# Mutating a minibinder against a bacterial polyketide cyclase family protein

Target sequence: MSEASKSKVTIEVPAATVRELLFDLAGYPSWTTSIKSVTPDETGSDGRPTKVTMVIDAGVMKDRVTLSYDWSKVPESVSFSLEEADLLTEMSGSYLISDNGDDTTDVTYELVVKVSMPVPEMMRKKTEQSTVDLALSQLKKRAEA

Starting binder sequence: PSPELWRALYLRLAAYVARVIKEYKDKYGDDDDGDDEDAAEDKAFYLEAKSWHRVVLRELRAQ

Modelled complex:
Amino acid sequence: MSEASKSKVTIEVPAATVRELLFDLAGYPSWTTSIKSVTPDETGSDGRPTKVTMVIDAGVMKDRVTLSYDWSKVPESVSFSLEEADLLTEMSGSYLISDNGDDTTDVTYELVVKVSMPVPEMMRKKTEQSTVDLALSQLKKRAEA
Amino acid sequence: PSPELWRALYLRLAAYVARVIKEYKDKYGDDDDGDDEDAAEDKAFYLEAKSWHRVVLRELRAQ
Repeated sequence: MSEASKSKVTIEVPAATVRELLFDLAGYPSWTTSIKSVTPDETGSDGRPTKVTMVIDAGVMKDRVTLSYDWSKVPESVSFSLEEADLLTEMSGSYLISDNGDDTTDVTYELVVKVSMPVPEMMRKKTEQSTVDLALSQLKKRAEA
Repeated sequence: PSPELWRALYLRLAAYVARVIKEYKDKYGDDDDGDDEDAAEDKAFYLEAKSWHRVVLRELRAQ
């Protein structure tokens, strides 16, 4: 199974409010349970971090990862991929932000995560999908608070 | 990964699969053969968790 884990949520706030939270990577530890710290390693000319190191704790999957961020499709989308990690061999994802035109916003999140050693496929896939679902749930909760 | 990181992952995996086993037994009981259609998916996860629990414990002992 190589398909990304994916979910979509409708957030009852305007897209600009969603983007303020989602594009502020340094703020992630304050409202997510899975991201414990974010260190911007490189910043582009627009002031957005292009490389970050995160300490993540998604239950079984705990790692320190360095991610490359692609901001070329803002404001509609942001994506990232793994540059280096202690345990992970893949961590690629994207957010798609859709303005519904009625002060609500759809956010779609896709994620693939793989590790360097054998693990049960059910655990890998369930952790991946749970990470997506939790991230969207926490974004919605914070944005609507 | 380093032996320490490998071991740390498998300790967390051991805890995870033990939790899956416990949750199944809490829902269906130890002797429940749980073979109705509503339980089939839960049973498949439970059997996979049991098989990996033995694998994980063996690998941790070999460290």

The target is a bacterial protein of the polyketide cyclase / dehydrase and lipid transport family. The site spans target residues Asp57 to Lys62, Asp86 and Leu87, and Val115 to Thr127, much of it in loops. The binder has 63 residues. Everything said here about structure and binding comes from computed predictions, with nothing measured.

Each mutant is made from the incumbent, the best design so far, and compared with it. All mutations are in the binder.

## Tyr16Arg and Glu48Tyr

Does arginine in place of Tyr16, with tyrosine in place of Glu48, enhance binding?

Result: No, predicted binding is reduced. The positions lie in the first and second helices, respectively. Neither this mutant nor the starting design can be placed reliably on the target, so contacts offer no explanation.

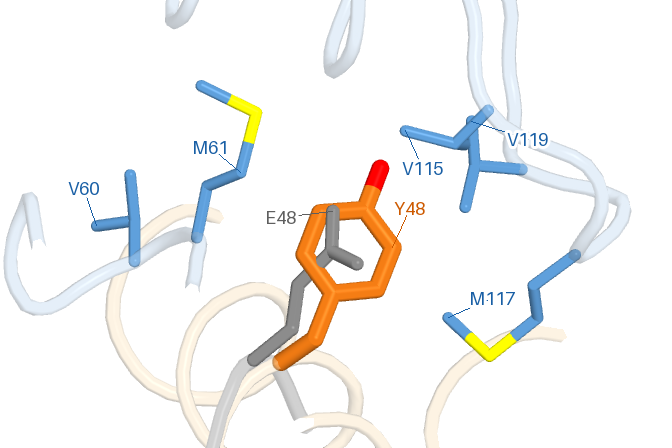
Tyrosine in place of Glu48 near target Val60 and Met117, with the old binder overlaid on the new pose (old side chain gray, new orange, target residues blue). These views use one predicted model apiece and draw its polar contacts as dashes; only those that persist from model to model count as bonds in the text.

## Arg12Trp and Glu48Val

Rate tryptophan in place of Arg12, with valine in place of Glu48: helps, hurts, or neutral?

Result: It hurts predicted binding. Each helix trades a charge for a hydrophobic group, but the pose remains uncertain and neither mutation can be singled out.

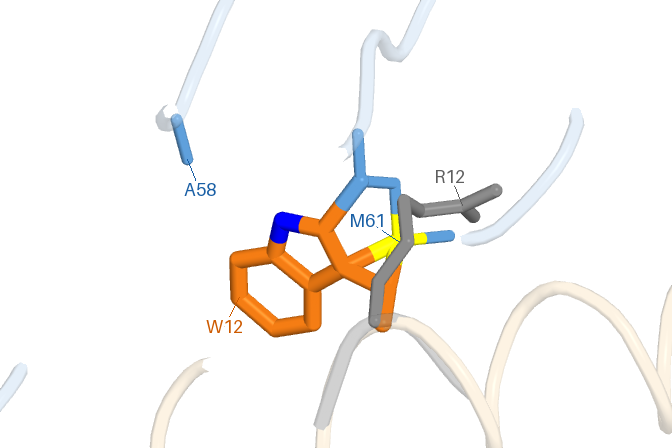
Tryptophan in place of Arg12 near target Ala58 and Met61, with the old binder overlaid on the new pose.

## Pro1Lys

Could you tell me whether lysine in place of Pro1 loses or gains affinity?

Result: Neither gain nor loss is predicted. The binder's opening loop acquires a charged side chain, and its position on the target stays unresolved.

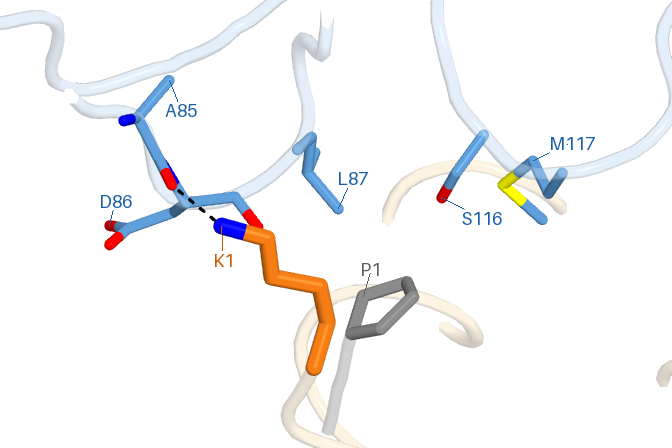
Lysine in place of Pro1, with target Asp86, Leu87 and Ser116.

## Arg12Glu

With glutamate in place of Arg12, would binding suffer?

Result: Yes, it is expected to suffer. This first-helix position may prefer a positive charge, though there is no dependable pose to show why.

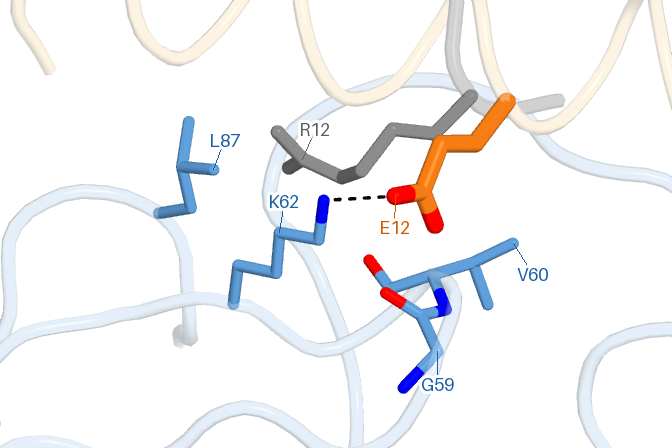
Glutamate in place of Arg12, with target Gly59, Val60 and Lys62.

## Pro1His and Leu13Met

Consider histidine in place of Pro1 and methionine in place of Leu13. Do they raise, lower, or preserve binding?

Result: They lower computed binding. The mutations alter the opening loop and first helix, but the docking is too uncertain to explain the loss.

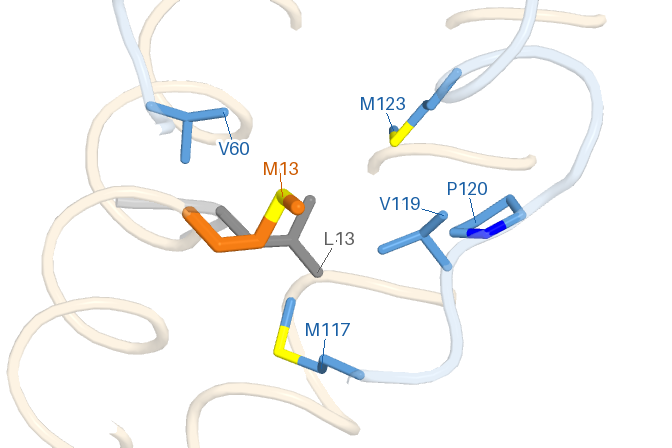
Methionine in place of Leu13, with target Val60, Met117 and Met123.

## Glu48Leu

Does leucine in place of Glu48 enhance binding?

Result: No, modelled binding falls. Extra hydrophobicity here apparently cannot make up for losing glutamate, although the contacts remain unknown.

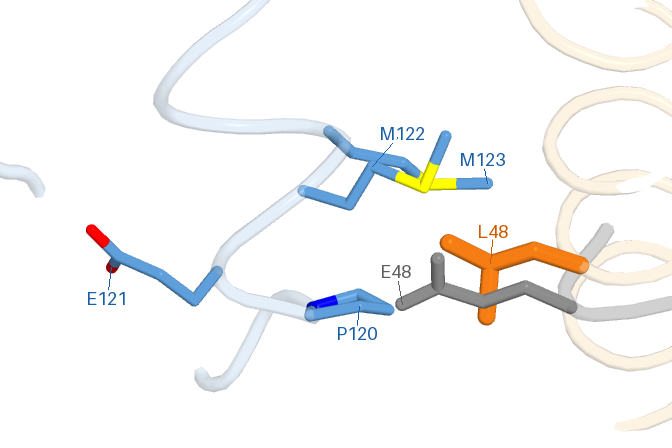
Leucine in place of Glu48, with target Pro120, Met122 and Met123.

## Leu5Ala and Glu48Asp

Rate alanine in place of Leu5, with aspartate in place of Glu48: helps, hurts, or neutral?

Result: It hurts, by prediction. One side chain in each helix is shortened, and position 48 keeps its charge. Without a settled pose, the cause stays open.

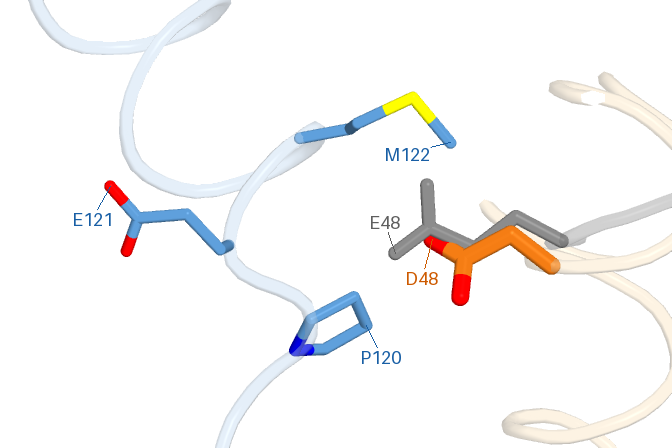
Aspartate in place of Glu48, with target Pro120, Glu121 and Met122.

## Leu9Met and Arg12Trp

Does the mutant with methionine in place of Leu9 and tryptophan in place of Arg12 lose or gain affinity?

Result: It loses predicted affinity. Both positions are in the first helix. Removing Arg12 again accompanies a loss, but there are no trustworthy contacts to interpret.

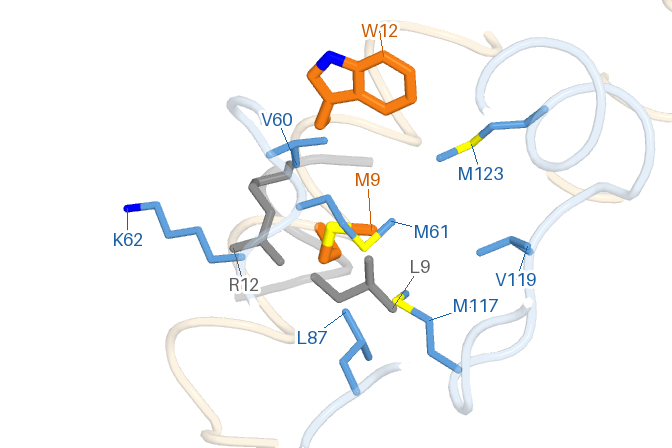
Methionine in place of Leu9 and tryptophan in place of Arg12, with target Val60, Met61 and Leu87.

## Leu9Val

With valine in place of Leu9, would binding suffer?

Result: No, it is predicted to hold steady. The smaller hydrophobic side chain leaves the docking undetermined, and the starting design remains the incumbent.

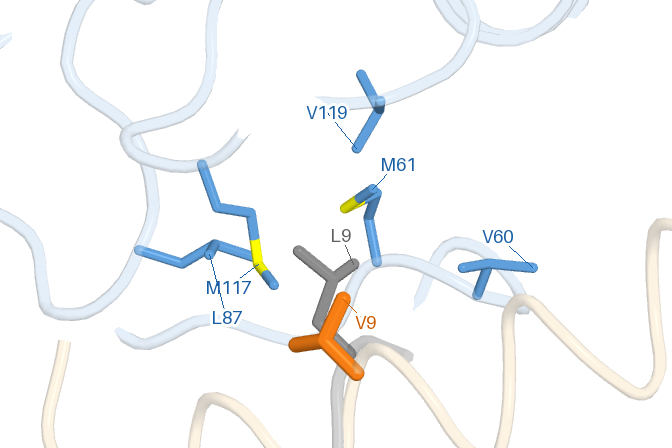
Valine in place of Leu9, with target Met61, Leu87 and Met117.

## Trp52Phe

Consider phenylalanine in place of Trp52. Does it raise, lower, or preserve binding?

Result: It raises predicted binding and is carried forward. The binder now adopts a well-defined pose, with Phe52 in the second helix resting against target Met117, Val119, Pro120 and Met123. A single ring probably fits this hydrophobic patch better than tryptophan's bulkier double ring.

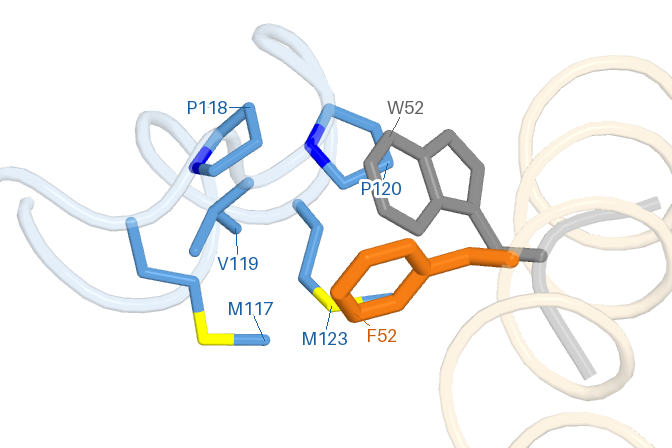
Phenylalanine in place of Trp52, with target Met117, Pro120 and Met123.

## Ala49Leu

Does leucine in place of Ala49 enhance binding?

Result: No, computed binding is essentially unaltered, and alanine stays. From the second helix, leucine presses on target Met123, which alanine only grazes. Binder Leu13 also gains contact with that methionine, but Val17 loses it and Glu48 loses a hydrogen bond to its backbone. These changes may cancel out.

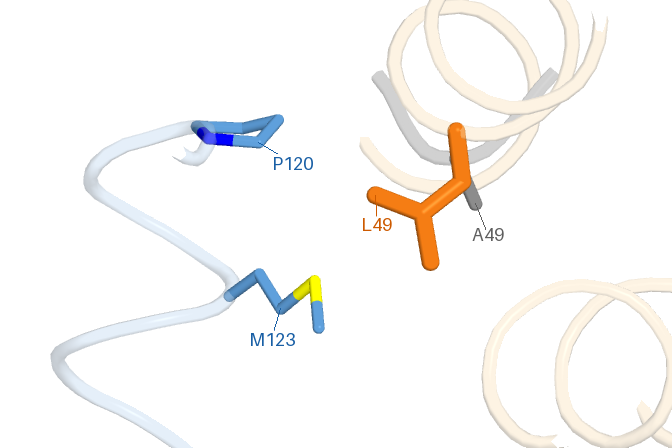
Leucine in place of Ala49, with target Pro120 and Met123.

## Trp6Leu and Val17Thr

Rate leucine in place of Trp6, with threonine in place of Val17: helps, hurts, or neutral?

Result: It helps predicted binding, and both first-helix mutations are kept. Trp6 lies against target Met117, whereas leucine only brushes target Ser116. Thr17 retains valine's contact with target Met123, and binder Leu9 now reaches target Leu87. Shedding bulk may let the helix settle better, but neither mutation is tested alone.

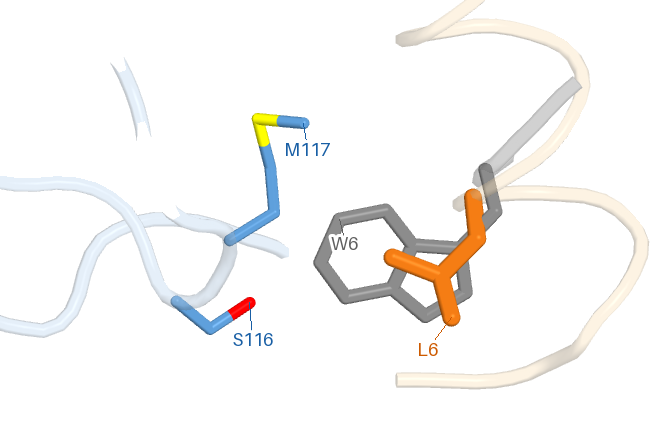
Leucine in place of Trp6, with target Ser116 and Met117.

## Arg12Val and Phe52Tyr

Could you tell me whether valine in place of Arg12, with tyrosine in place of Phe52, loses or gains affinity?

Result: It loses a great deal of predicted affinity. In the incumbent, Arg12 touches target Val60, and Phe52 touches target Met117, Pro120 and Met123. The mutant no longer docks reliably. Earlier losses cast suspicion on removing arginine, though this pair cannot settle the matter.

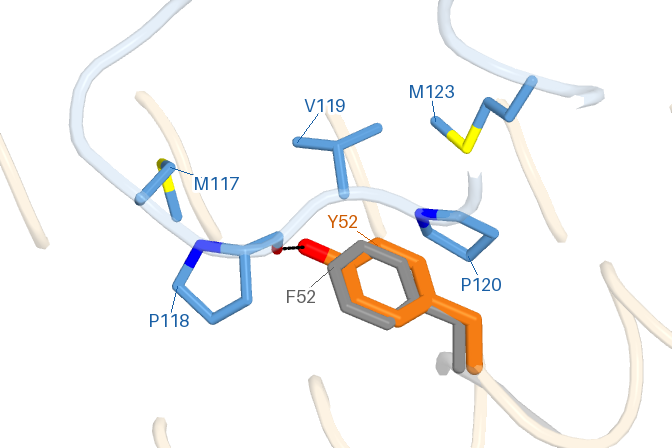
Tyrosine in place of Phe52, with target Met117, Pro118 and Pro120.

## Leu13Trp and Phe52Tyr

With tryptophan in place of Leu13 and tyrosine in place of Phe52, would binding suffer?

Result: No, it is predicted to improve, and this mutant becomes the incumbent. Trp13 keeps leucine's contacts with target Val60 and Met117, adds Val119, Met123 and Thr127, and hydrogen-bonds to the Val60 backbone. Tyr52 keeps phenylalanine's packing and adds contact with target Pro118, including a hydrogen bond to its backbone.

Elsewhere, binder Pro1 and Leu9 reach target Ser116 and Val115, respectively, while binder Glu48 trades its hydrogen bond to target Met123 for packing. Both new rings carry a hydrogen-bond donor, which plausibly suits hydrophobic loops with exposed backbone, though their separate shares are unknown. Since Tyr52 is tolerated here, the previous loss more likely stems from Val12.

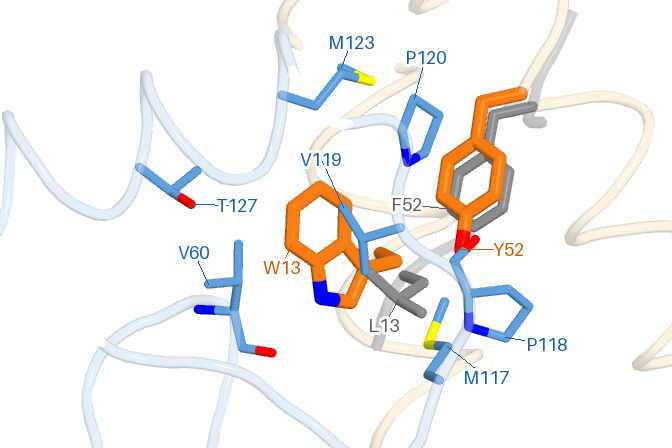
Tryptophan in place of Leu13 and tyrosine in place of Phe52, with target Val60, Pro118 and Met123.

## Tyr52Leu and Val55Glu

Consider leucine in place of Tyr52 and glutamate in place of Val55. Do they raise, lower, or preserve binding?

Result: They lower modelled binding. Leu52 still meets target Met117, Pro120 and Met123 but loses both packing and hydrogen bonding with Pro118. Position 55, also in the second helix, makes no lasting target contact either way.

Binder Pro1, Leu5 and Trp13 lose touch with target Ser116, Leu87 and Met123, respectively. Binder Ala44 gains packing on target Met122, and binder Glu48 hydrogen-bonds to the backbone there and at Met123, apparently without compensating. Losing tyrosine is the likelier cause, but it is not isolated.

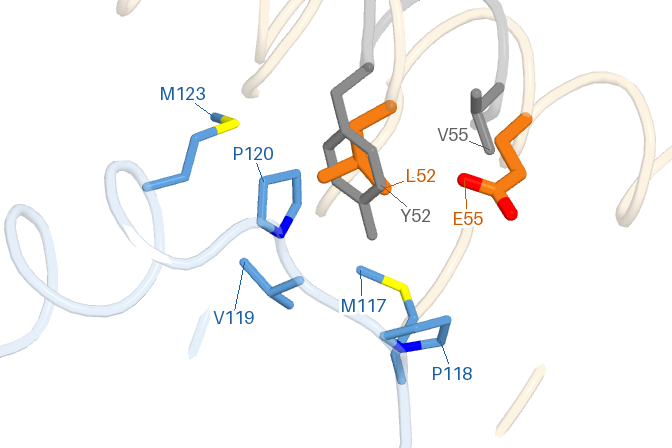
Leucine in place of Tyr52 and glutamate in place of Val55, with target Met117, Pro118 and Pro120.

## Phe45Tyr

Does tyrosine in place of Phe45 enhance binding?

Result: Yes, it enhances predicted binding and is retained. Either ring in this second-helix position lies against target Met122, Met123 and Lys126, so the contacts do not explain the gain. The hydroxyl may suit the more polar surroundings near the lysine.

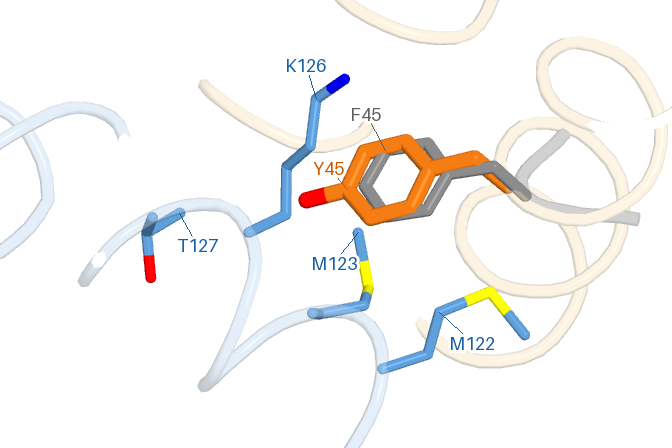
Tyrosine in place of Phe45, with target Met122, Met123 and Lys126.

## Ala44Met and Ala49Glu

Rate methionine in place of Ala44, with glutamate in place of Ala49: helps, hurts, or neutral?

Result: It hurts predicted binding badly. These second-helix alanines only skim target Met122 and Met123, respectively, and their replacements press against them. However, binder Leu9 and Arg12 lose target Met61, with Arg12 gaining target Lys62 instead, and binder Trp13 loses its hydrogen bond to target Val60.

Leucine is tolerated at position 49 in an earlier design, so size alone seems an unlikely problem there. A charge against methionine, or crowding by Met44, may displace the binder.

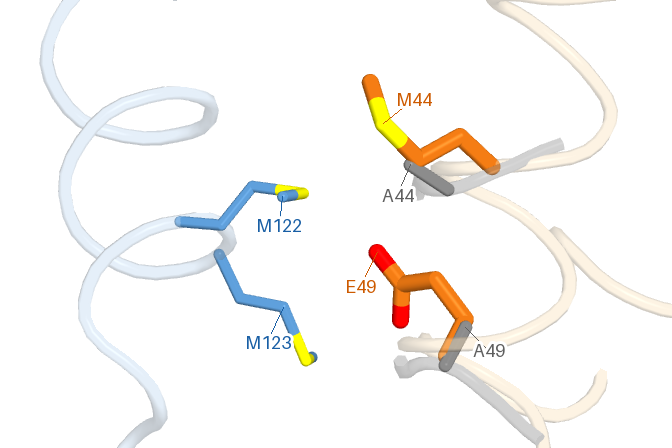
Methionine in place of Ala44 and glutamate in place of Ala49, with target Met122 and Met123.

## Arg12His

Does histidine in place of Arg12 lose or gain affinity relative to the incumbent?

Result: It suffers a large loss of predicted affinity. Arginine forms a salt bridge with target Asp57, hydrogen-bonds to the Gly59 backbone and lies along Val60 and Met61. Histidine keeps only the Val60 contact, probably because it is shorter and mostly uncharged. Binder Leu9 and Tyr52 also lose target Leu87 and Met117, respectively, and binder Trp13 loses its hydrogen bond.

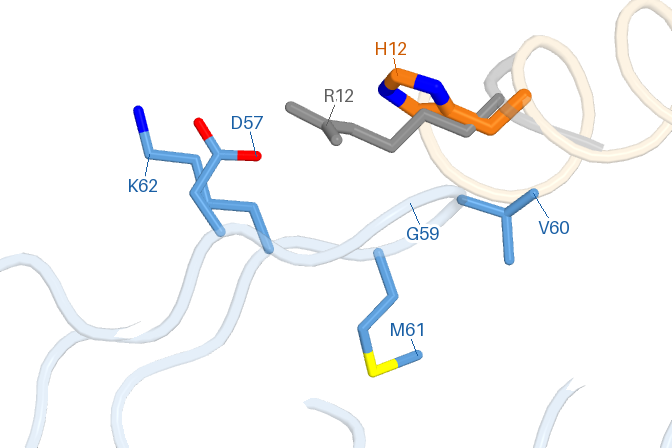
Histidine in place of Arg12, with target Asp57, Gly59, Val60 and Met61.

## Which design ranks best?

Best sequence: PSPELLRALYLRWAAYTARVIKEYKDKYGDDDDGDDEDAAEDKAYYLEAKSYHRVVLRELRAQ

This design carries leucine in place of Trp6, tryptophan in place of Leu13, threonine in place of Val17, and tyrosine in place of both Phe45 and Trp52. It is predicted to bind far better than the start, with a confidently modelled interface.

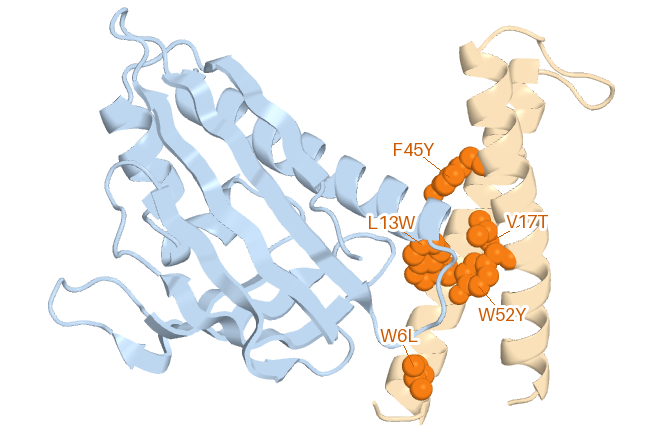
The whole final complex, with the target pale blue, the binder pale orange and side chains that differ from the start as orange spheres.

## What does this target want from a binder?

On the binder's first helix, the predictions favor arginine at position 12, long and charged enough to pair with target Asp57. Beside it, tryptophan at 13 spans target Val60, Met117, Val119 and Met123 while bonding to the Val60 backbone. Binder Pro1, Leu5 and Leu9 supply nonpolar cover around target Leu87, and binder Tyr10, Tyr16 and Thr17 extend the packing over the target's methionines. Leu6 and Thr17 are favored as a pair.

On the second helix, they favor tyrosine at 45, against target Met122, Met123 and Lys126, and a single aromatic ring at 52, where tyrosine can bond to the backbone of target Pro118. Glutamate is preferred at 48, although its alternatives are compared only in uncertain poses.

The predictions argue against replacing Arg12 or putting tryptophan at 52, and against pairing Leu52 with Glu55 or Met44 with Glu49. Overall, they favor close hydrophobic packing, supported by hydrogen bonds to the target's loop backbone and an arginine that reaches Asp57.